Q: The target is a DUF1772-domain-containing protein from Leotiomycetes.

Target sequence: MSEPFLPRLLGISGSIFLSGFAFSASYYTLPAAALAPLPLRLKQWLVVYDLGKLISPPFSAISAACWFYSAWASHSPNSTTHTTQTTQLYAVAGALTLGTTVWTLLAMMPTNKALMRMAKTVKEEQGDEVESLEWKSEAERELWTWSWMNYVRAVIPLVGGWVGMYAALK

Starting minibinder: MSEEEKKKKKKKKKDDELFKDLFEFLMSLNFVMIGSGWFGIDDDKMWEIALKLLKGFLEKVKKRKK

A: Every structure here is a model of the target with its binder, and every outcome is predicted from those models rather than measured.

Q: The first trial makes L26V and M46I. Binder Leu26 rests against target Ala95 and Leu98, and binder Met46 against target Leu105. What happens?

A: It scores far below the starting design, which remains the current lead. Val26 trades target Ala95 for Val102, and Ile46 only grazes Leu105. Both new side chains branch near the backbone and may lack the reach.

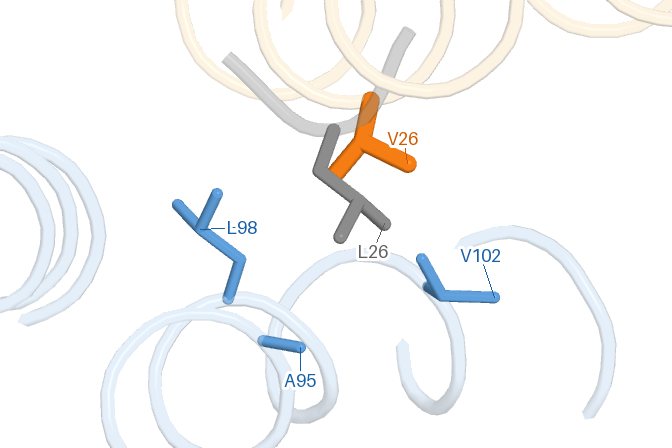
L26V near target Ala95, Leu98 and Val102, with the old side chain gray, the new one orange and target residues blue. In every panel, a dashed line is a polar contact in that particular model; the text follows the consensus of the predictions, so the two can differ.

Q: What about F23M, D43Y, W47V and L51F? On the target, Phe23 meets Phe68, Asp43 bonds to Tyr49 and Lys53, Trp47 hydrogen-bonds to Leu105's backbone, and Leu51 brushes Leu106.

A: It scores level with the current lead and is not kept. Met23 retains target Phe68. Val47 loses its backbone bond, but Tyr43 makes one to target Met109 and lies along Lys113, perhaps compensating.

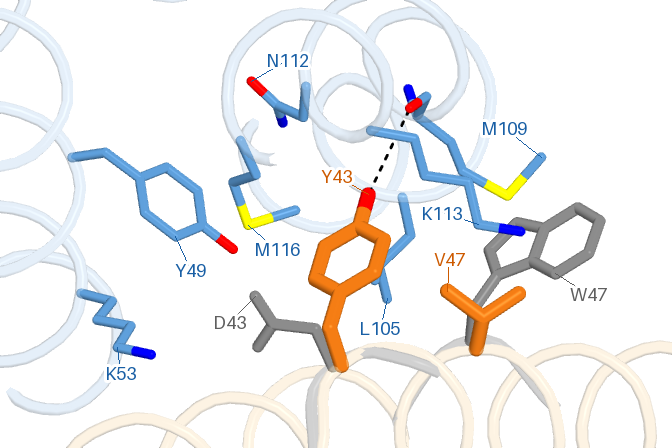
D43Y and W47V near target Tyr49, Lys53, Met109 and Lys113.

Q: Next come N30D and L54F. Binder Asn30 hydrogen-bonds to target Thr101 and the backbone of Pro57, while binder Leu54 touches target Leu106.

A: This pair scores far above the start and becomes the current lead. Asp30 hydrogen-bonds to target Ser60 and Thr101, and Phe54 stays on Leu106. A short carboxylate may suit those hydroxyls, and a ring may cover the leucine better, but neither mutation is isolated.

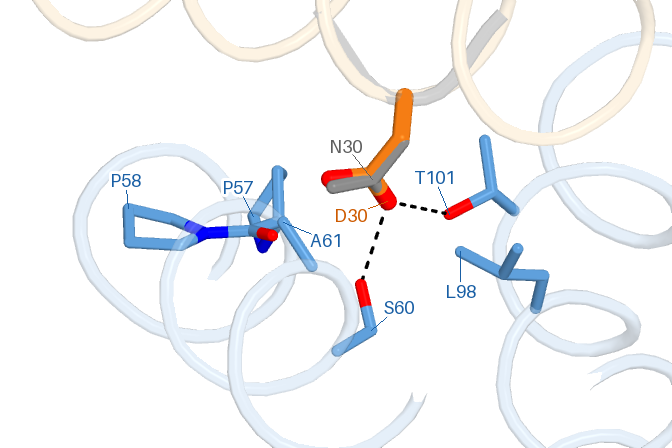
N30D near target Pro57, Ser60 and Thr101.

Q: How do L26F, D30E, W47V and F54L fare? The old residues contact the target at Ala95 and Leu98, Ser60 and Thr101, Leu105 and Met109, and Leu106, respectively.

A: They score far below the current lead. Glu30 loses the bond to target Ser60, Phe26 leaves Ala95, Val47 hardly reaches Met109, and Leu54 lets go. Glutamate may be too long to engage both hydroxyls.

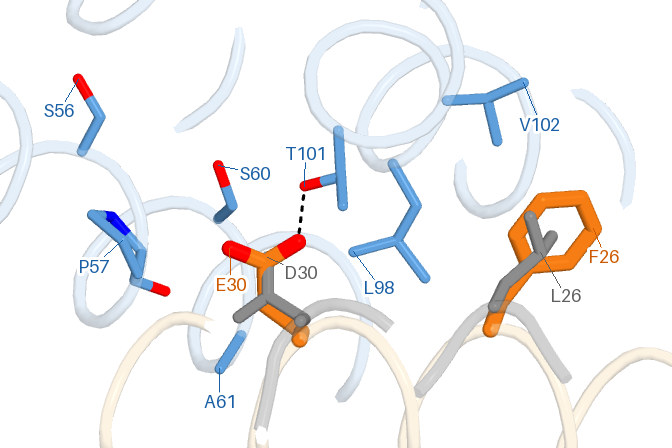
D30E and L26F near target Ser60, Leu98 and Thr101.

Q: And M27Q, S36R, D44E and F54M? On the target, Met27 touches Ala61 and Leu98, Ser36 and Asp44 bond to Lys53 and Lys113 respectively, and Phe54 meets Leu106.

A: The result scores below the current lead. Gln27 and Arg36 gain hydrogen bonds to the target's Ala61 backbone and Tyr49, and Met54 keeps Leu106, but Glu44 loses the salt bridge. An amide may be too polar for the greasy patch around Leu98.

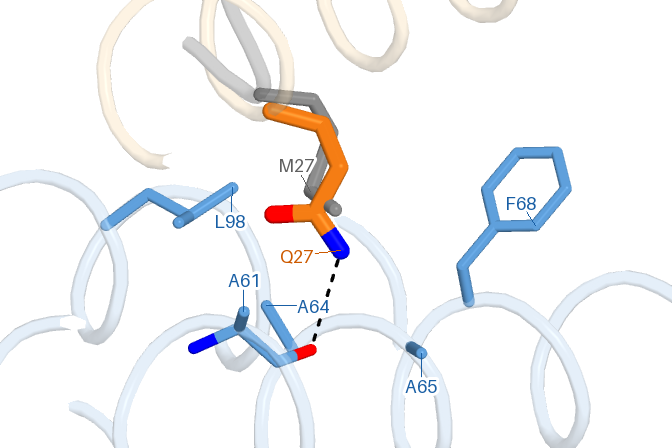
M27Q near target Ala61 and Leu98.

Q: Another trial pairs I34F with W47D. Binder Ile34 covers target Pro57 and Pro58; binder Trp47 bonds to target Leu105 and spans Met109, Pro110 and Lys113.

A: Its score falls below the current lead's. Phe34 keeps both prolines. Asp47 forms a salt bridge with target Lys113, which probably cannot replace the indole's broad surface and backbone bond.

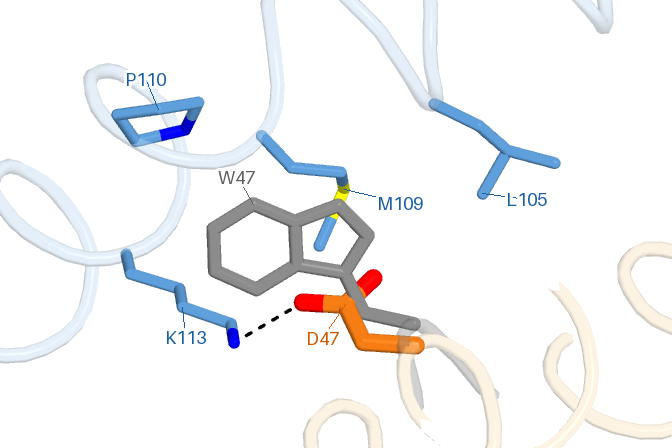
W47D near target Leu105, Met109 and Lys113.

Q: What of F23I and D44Y? Binder Phe23 leans on target Phe68, and binder Asp44 forms a salt bridge with target Lys113.

A: They score on a par with the current lead, which stays. Ile23 still meets target Phe68, while Tyr44 only skims Lys113. Neither the ring nor that salt bridge seems essential.

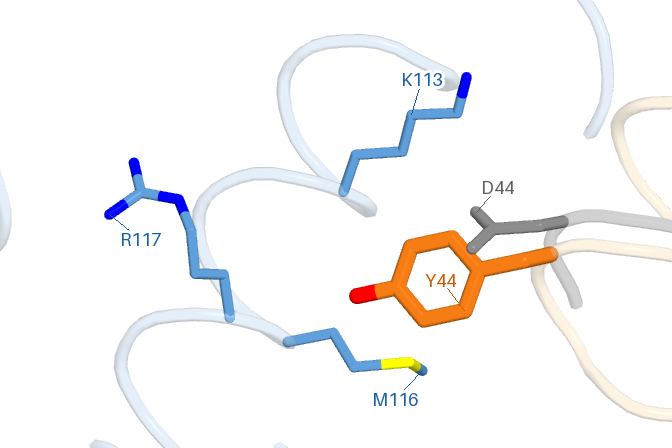
D44Y near target Lys113, Met116 and Arg117.

Q: Consider L26F, L29M, D30M and D43M. On the target, Leu26 touches Ala95 and Leu98, Leu29 touches Val102 and Leu105, Asp30 bonds to Ser60 and Thr101, and Asp43 to Tyr49 and Lys53.

A: This scores far below the current lead. Phe26, Met29 and Met43 all reach more of the target, but both aspartates' polar bonds vanish. Extra hydrophobic contact apparently does not repay that loss.

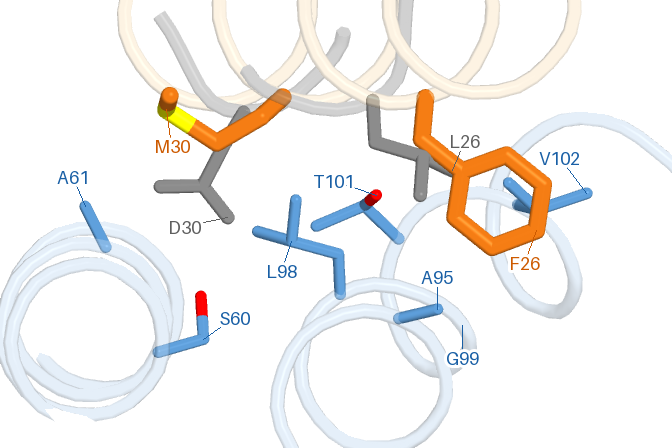
D30M and L26F near target Ser60, Leu98 and Thr101.

Q: Now F23G, L26Q, L29I and D30A, where the old residues meet the target's Phe68, Leu98, Val102, and Ser60 and Thr101, respectively?

A: The variant scores far below the current lead, and the binder shifts position. Gly23 and Ala30 make only faint contact, Gln26 moves toward target Ala61, and Ile29 toward Thr101. The first helix has probably lost too much of its grip.

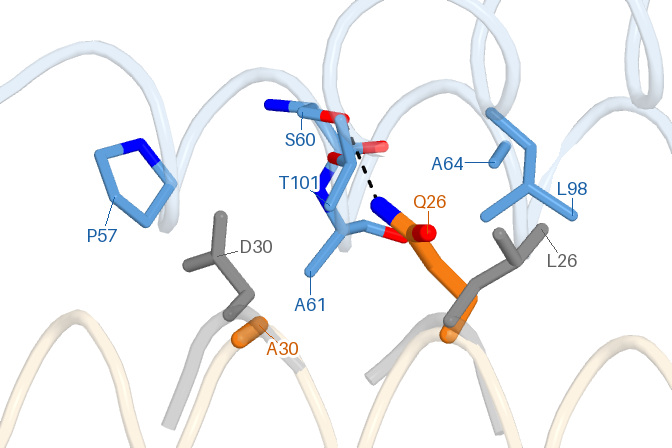
L26Q and D30A near target Ala61, Leu98 and Thr101, with the old binder overlaid on the new pose.

Q: What follows from D30E, D43E, D44T and F54L? On the target, Asp30 bonds to Ser60 and Thr101, Asp43 to Tyr49 and Lys53, and Asp44 to Lys113; Phe54 touches Leu106.

A: A score far below the current lead. Glu43 preserves its bonds, but Thr44 drops the salt bridge, Glu30 again misses the bond to target Ser60, and Leu54 again disengages. Those last changes are the likelier causes.

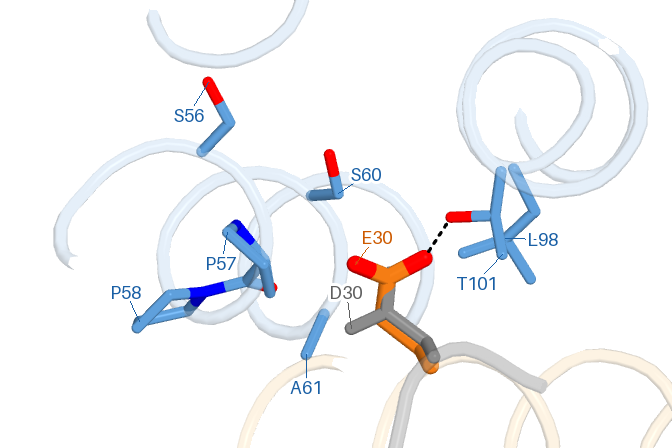
D30E near target Ser60 and Thr101.

Q: Take L26W, D30N, D44S and F54Y. The outgoing residues contact the target's Ala95 and Leu98, Ser60 and Thr101, Lys113, and Leu106, in that order.

A: Together they score far below the current lead. Asn30 bonds to both target hydroxyls and Tyr54 keeps Leu106, so those contacts alone are not enough. Ser44 loses contact. Trp26 spreads onto target Gly99 and Val102, and its bulk may be what draws binder Phe19 off the target.

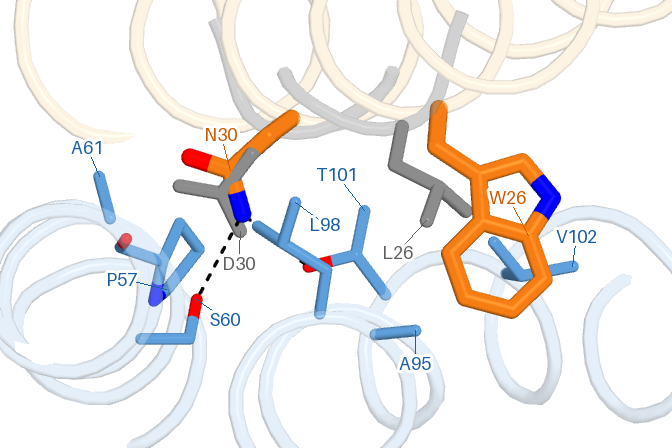
D30N and L26W near target Ser60, Leu98 and Thr101.

Q: How about F19Y, D43R, A50L and L51K? On the target, Phe19 touches Phe68 and Ala91, Asp43 pairs with Lys53, Ala50 meets Leu105, and Leu51 brushes Leu106.

A: That set scores far below the current lead. Tyr19 leaves target Phe68, Leu50 keeps Leu105, and Lys51 has no stable partner. Arg43 loses the salt bridge and sits near target Lys113, where like charges probably repel.

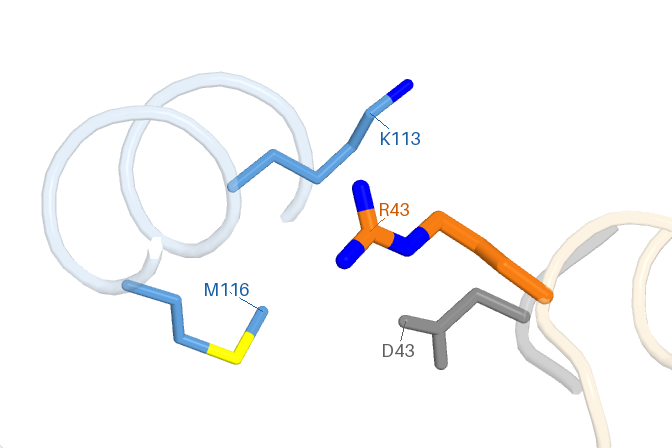
D43R near target Lys113 and Met116, with the old binder overlaid on the new pose.

Q: Then L26M, L29Y, M33A and G37I? On the target, Leu26 meets Leu98, Leu29 meets Val102 and Leu105, Met33 lies among Pro57, Thr101, Thr104 and Leu105, and Gly37 skims Lys53 and Leu54.

A: The design scores far below the current lead, and its placement is too uncertain to read contacts. Alanine may leave a central hollow, or tyrosine and isoleucine may crowd the interface.

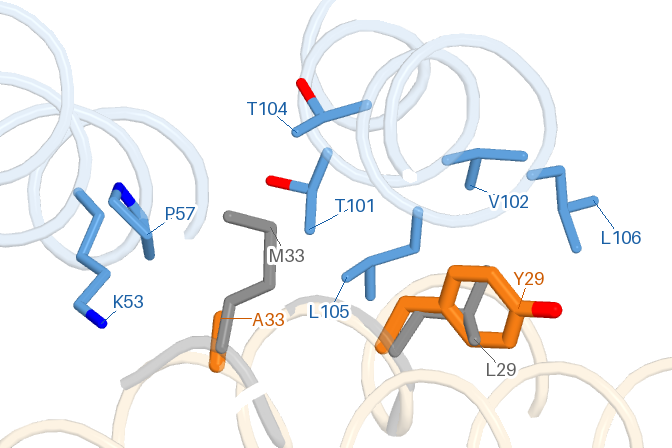
M33A and L29Y near target Pro57, Thr101 and Leu105.

Q: What do L26A and W47I do? Binder Leu26 sits on target Ala95 and Leu98, and binder Trp47 reaches from target Leu105 to Lys113.

A: They score far below the current lead. Ala26 trades target Ala95 for Phe68, and Ile47 keeps only Met109. Since valine at binder position 47 is tolerated alongside Tyr43, shrinking Leu26 may matter more, though this is uncertain.

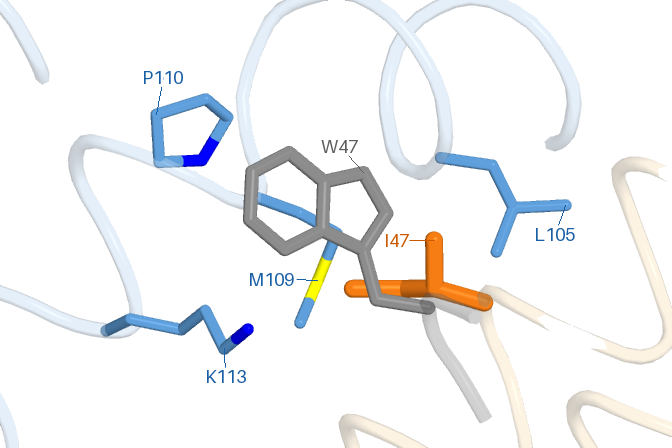
W47I near target Leu105, Met109 and Lys113.

Q: And D30S with D43E? Binder Asp30 bonds to target Ser60 and Thr101, and binder Asp43 to target Tyr49 and Lys53.

A: Here the score lands far below the current lead's. Glu43 keeps its bonds, whereas Ser30 only grazes its neighbors. Serine is probably too short to span the target's hydroxyls.

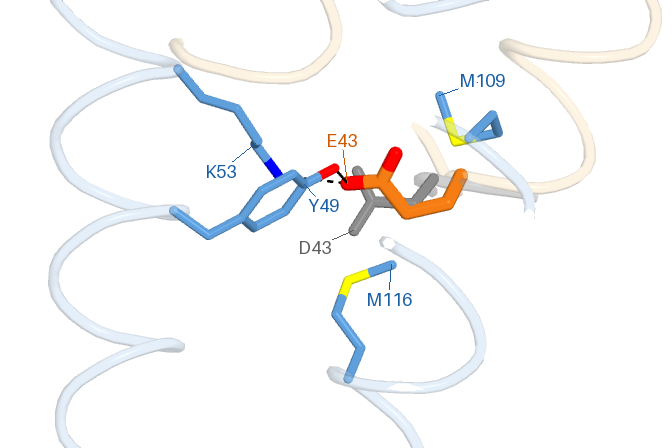
D43E near target Tyr49 and Lys53.

Q: The next trial makes F19M, F23L, L26I and S36Q. Both binder phenylalanines touch target Phe68, Leu26 touches target Ala95 and Leu98, and Ser36 bonds to target Lys53.

A: It scores below the current lead. Leu23 adds target Ala95, but Met19 disengages and Gln36 loses the hydrogen bond. Ile26 slides toward target Val102 as valine did, suggesting that leucine's shape matters.

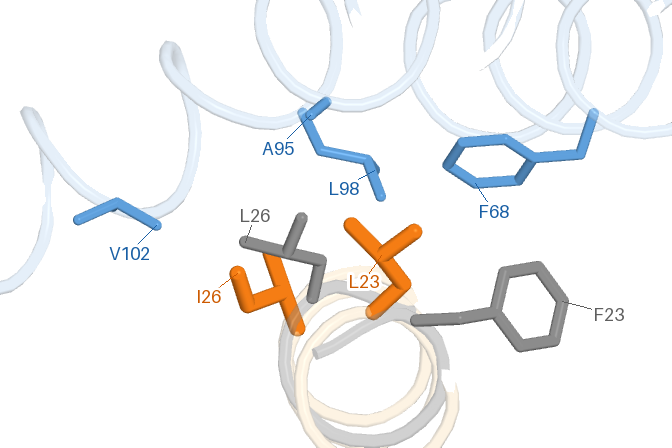
L26I and F23L near target Phe68, Ala95, Leu98 and Val102.

Q: What about F23E and M33H? Binder Phe23 meets target Phe68, and binder Met33 nestles among target Pro57, Thr101, Thr104 and Leu105.

A: This pair scores far below the current lead, with no dependable binding position. Both mutations put polar groups on largely nonpolar surfaces, so either could be responsible.

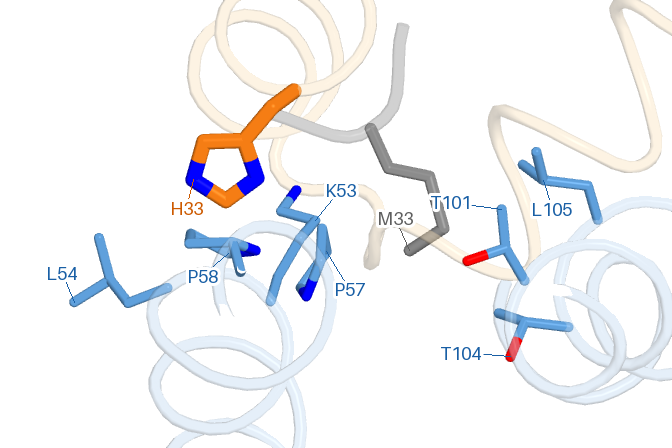
M33H near target Pro57, Thr101 and Leu105, with the variant overlaid on the earlier design's pose.

Q: How do F23V, F25M, M27F and I34M fare? On the target, Phe23 touches Phe68, Met27 touches Ala61 and Leu98, and Ile34 covers Pro57 and Pro58; Phe25 has no stable partner.

A: They score above the current lead and replace it. Val23 and Met34 keep the old partners, and Met25 stays clear. Phe27 extends across target Ala64, Ala65 and Phe68 as well. Those small alanines plausibly leave room for a ring, though no variant isolates it.

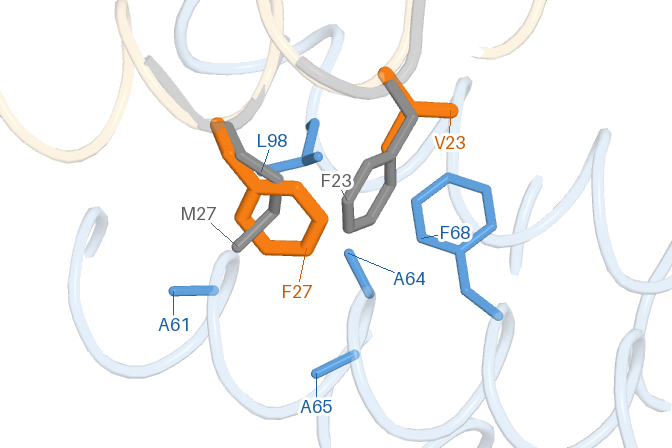
M27F and F23V near target Ala61, Ala64, Ala65, Phe68 and Leu98.

Q: And F27D with D30E? Binder Phe27 covers the target's alanine patch, Phe68 and Leu98, while binder Asp30 bonds to target Ser60 and Thr101.

A: The combination scores far below the current lead. Asp27 scarcely reaches target Leu98, and Glu30 loses the Ser60 bond. A charge likely suits that hydrophobic patch poorly.

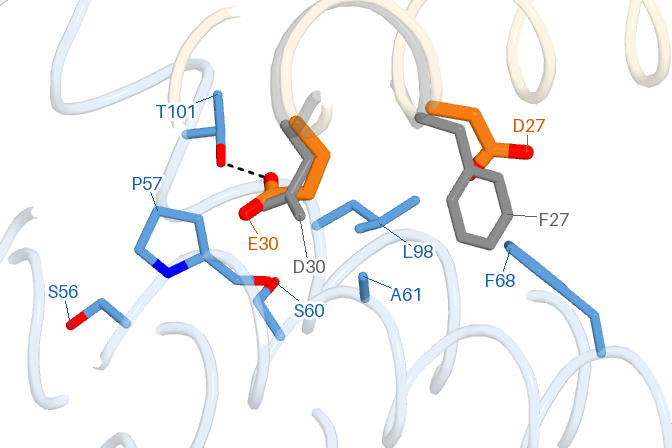
D30E and F27D near target Ser60, Phe68, Leu98 and Thr101.

Q: Which design is best overall?

A: The one carrying F23V, F25M, M27F, N30D, I34M and L54F. It scores far above the start, with a confidently predicted interface.

Final sequence: MSEEEKKKKKKKKKDDELFKDLVEMLFSLDFVMMGSGWFGIDDDKMWEIALKLFKGFLEKVKKRKK

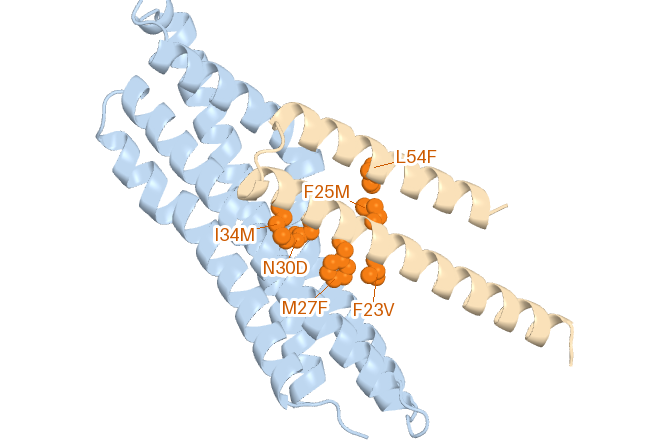
The final complex, with the target pale blue, the binder pale orange and side chains changed from the start as orange spheres.

Q: What does this target want from a binder?

A: The predictions favor a hydrophobic first helix around a short polar anchor, binder Asp30, bonded to target Ser60 and Thr101. Around it they favor leucine at binder position 26 against target Ala95 and Leu98, phenylalanine at 27 over the alanine patch, leucine at 29 on Val102 and Leu105, and methionine at 33 by Pro57 and Thr104. Binder positions 19, 23 and 34 suit nonpolar side chains, with latitude in size at 23.

On the second helix, they favor binder Asp43 by target Tyr49 and Lys53, Trp47 along target Met109, and Phe54 on target Leu106, while binder Asp44 appears dispensable.

They disfavor replacing binder Leu26, Asp30 or Met33, putting charges on the hydrophobic face, and placing a positive residue at binder position 43 near the target's lysines. Because mutations always come in groups, each of these preferences is an inference.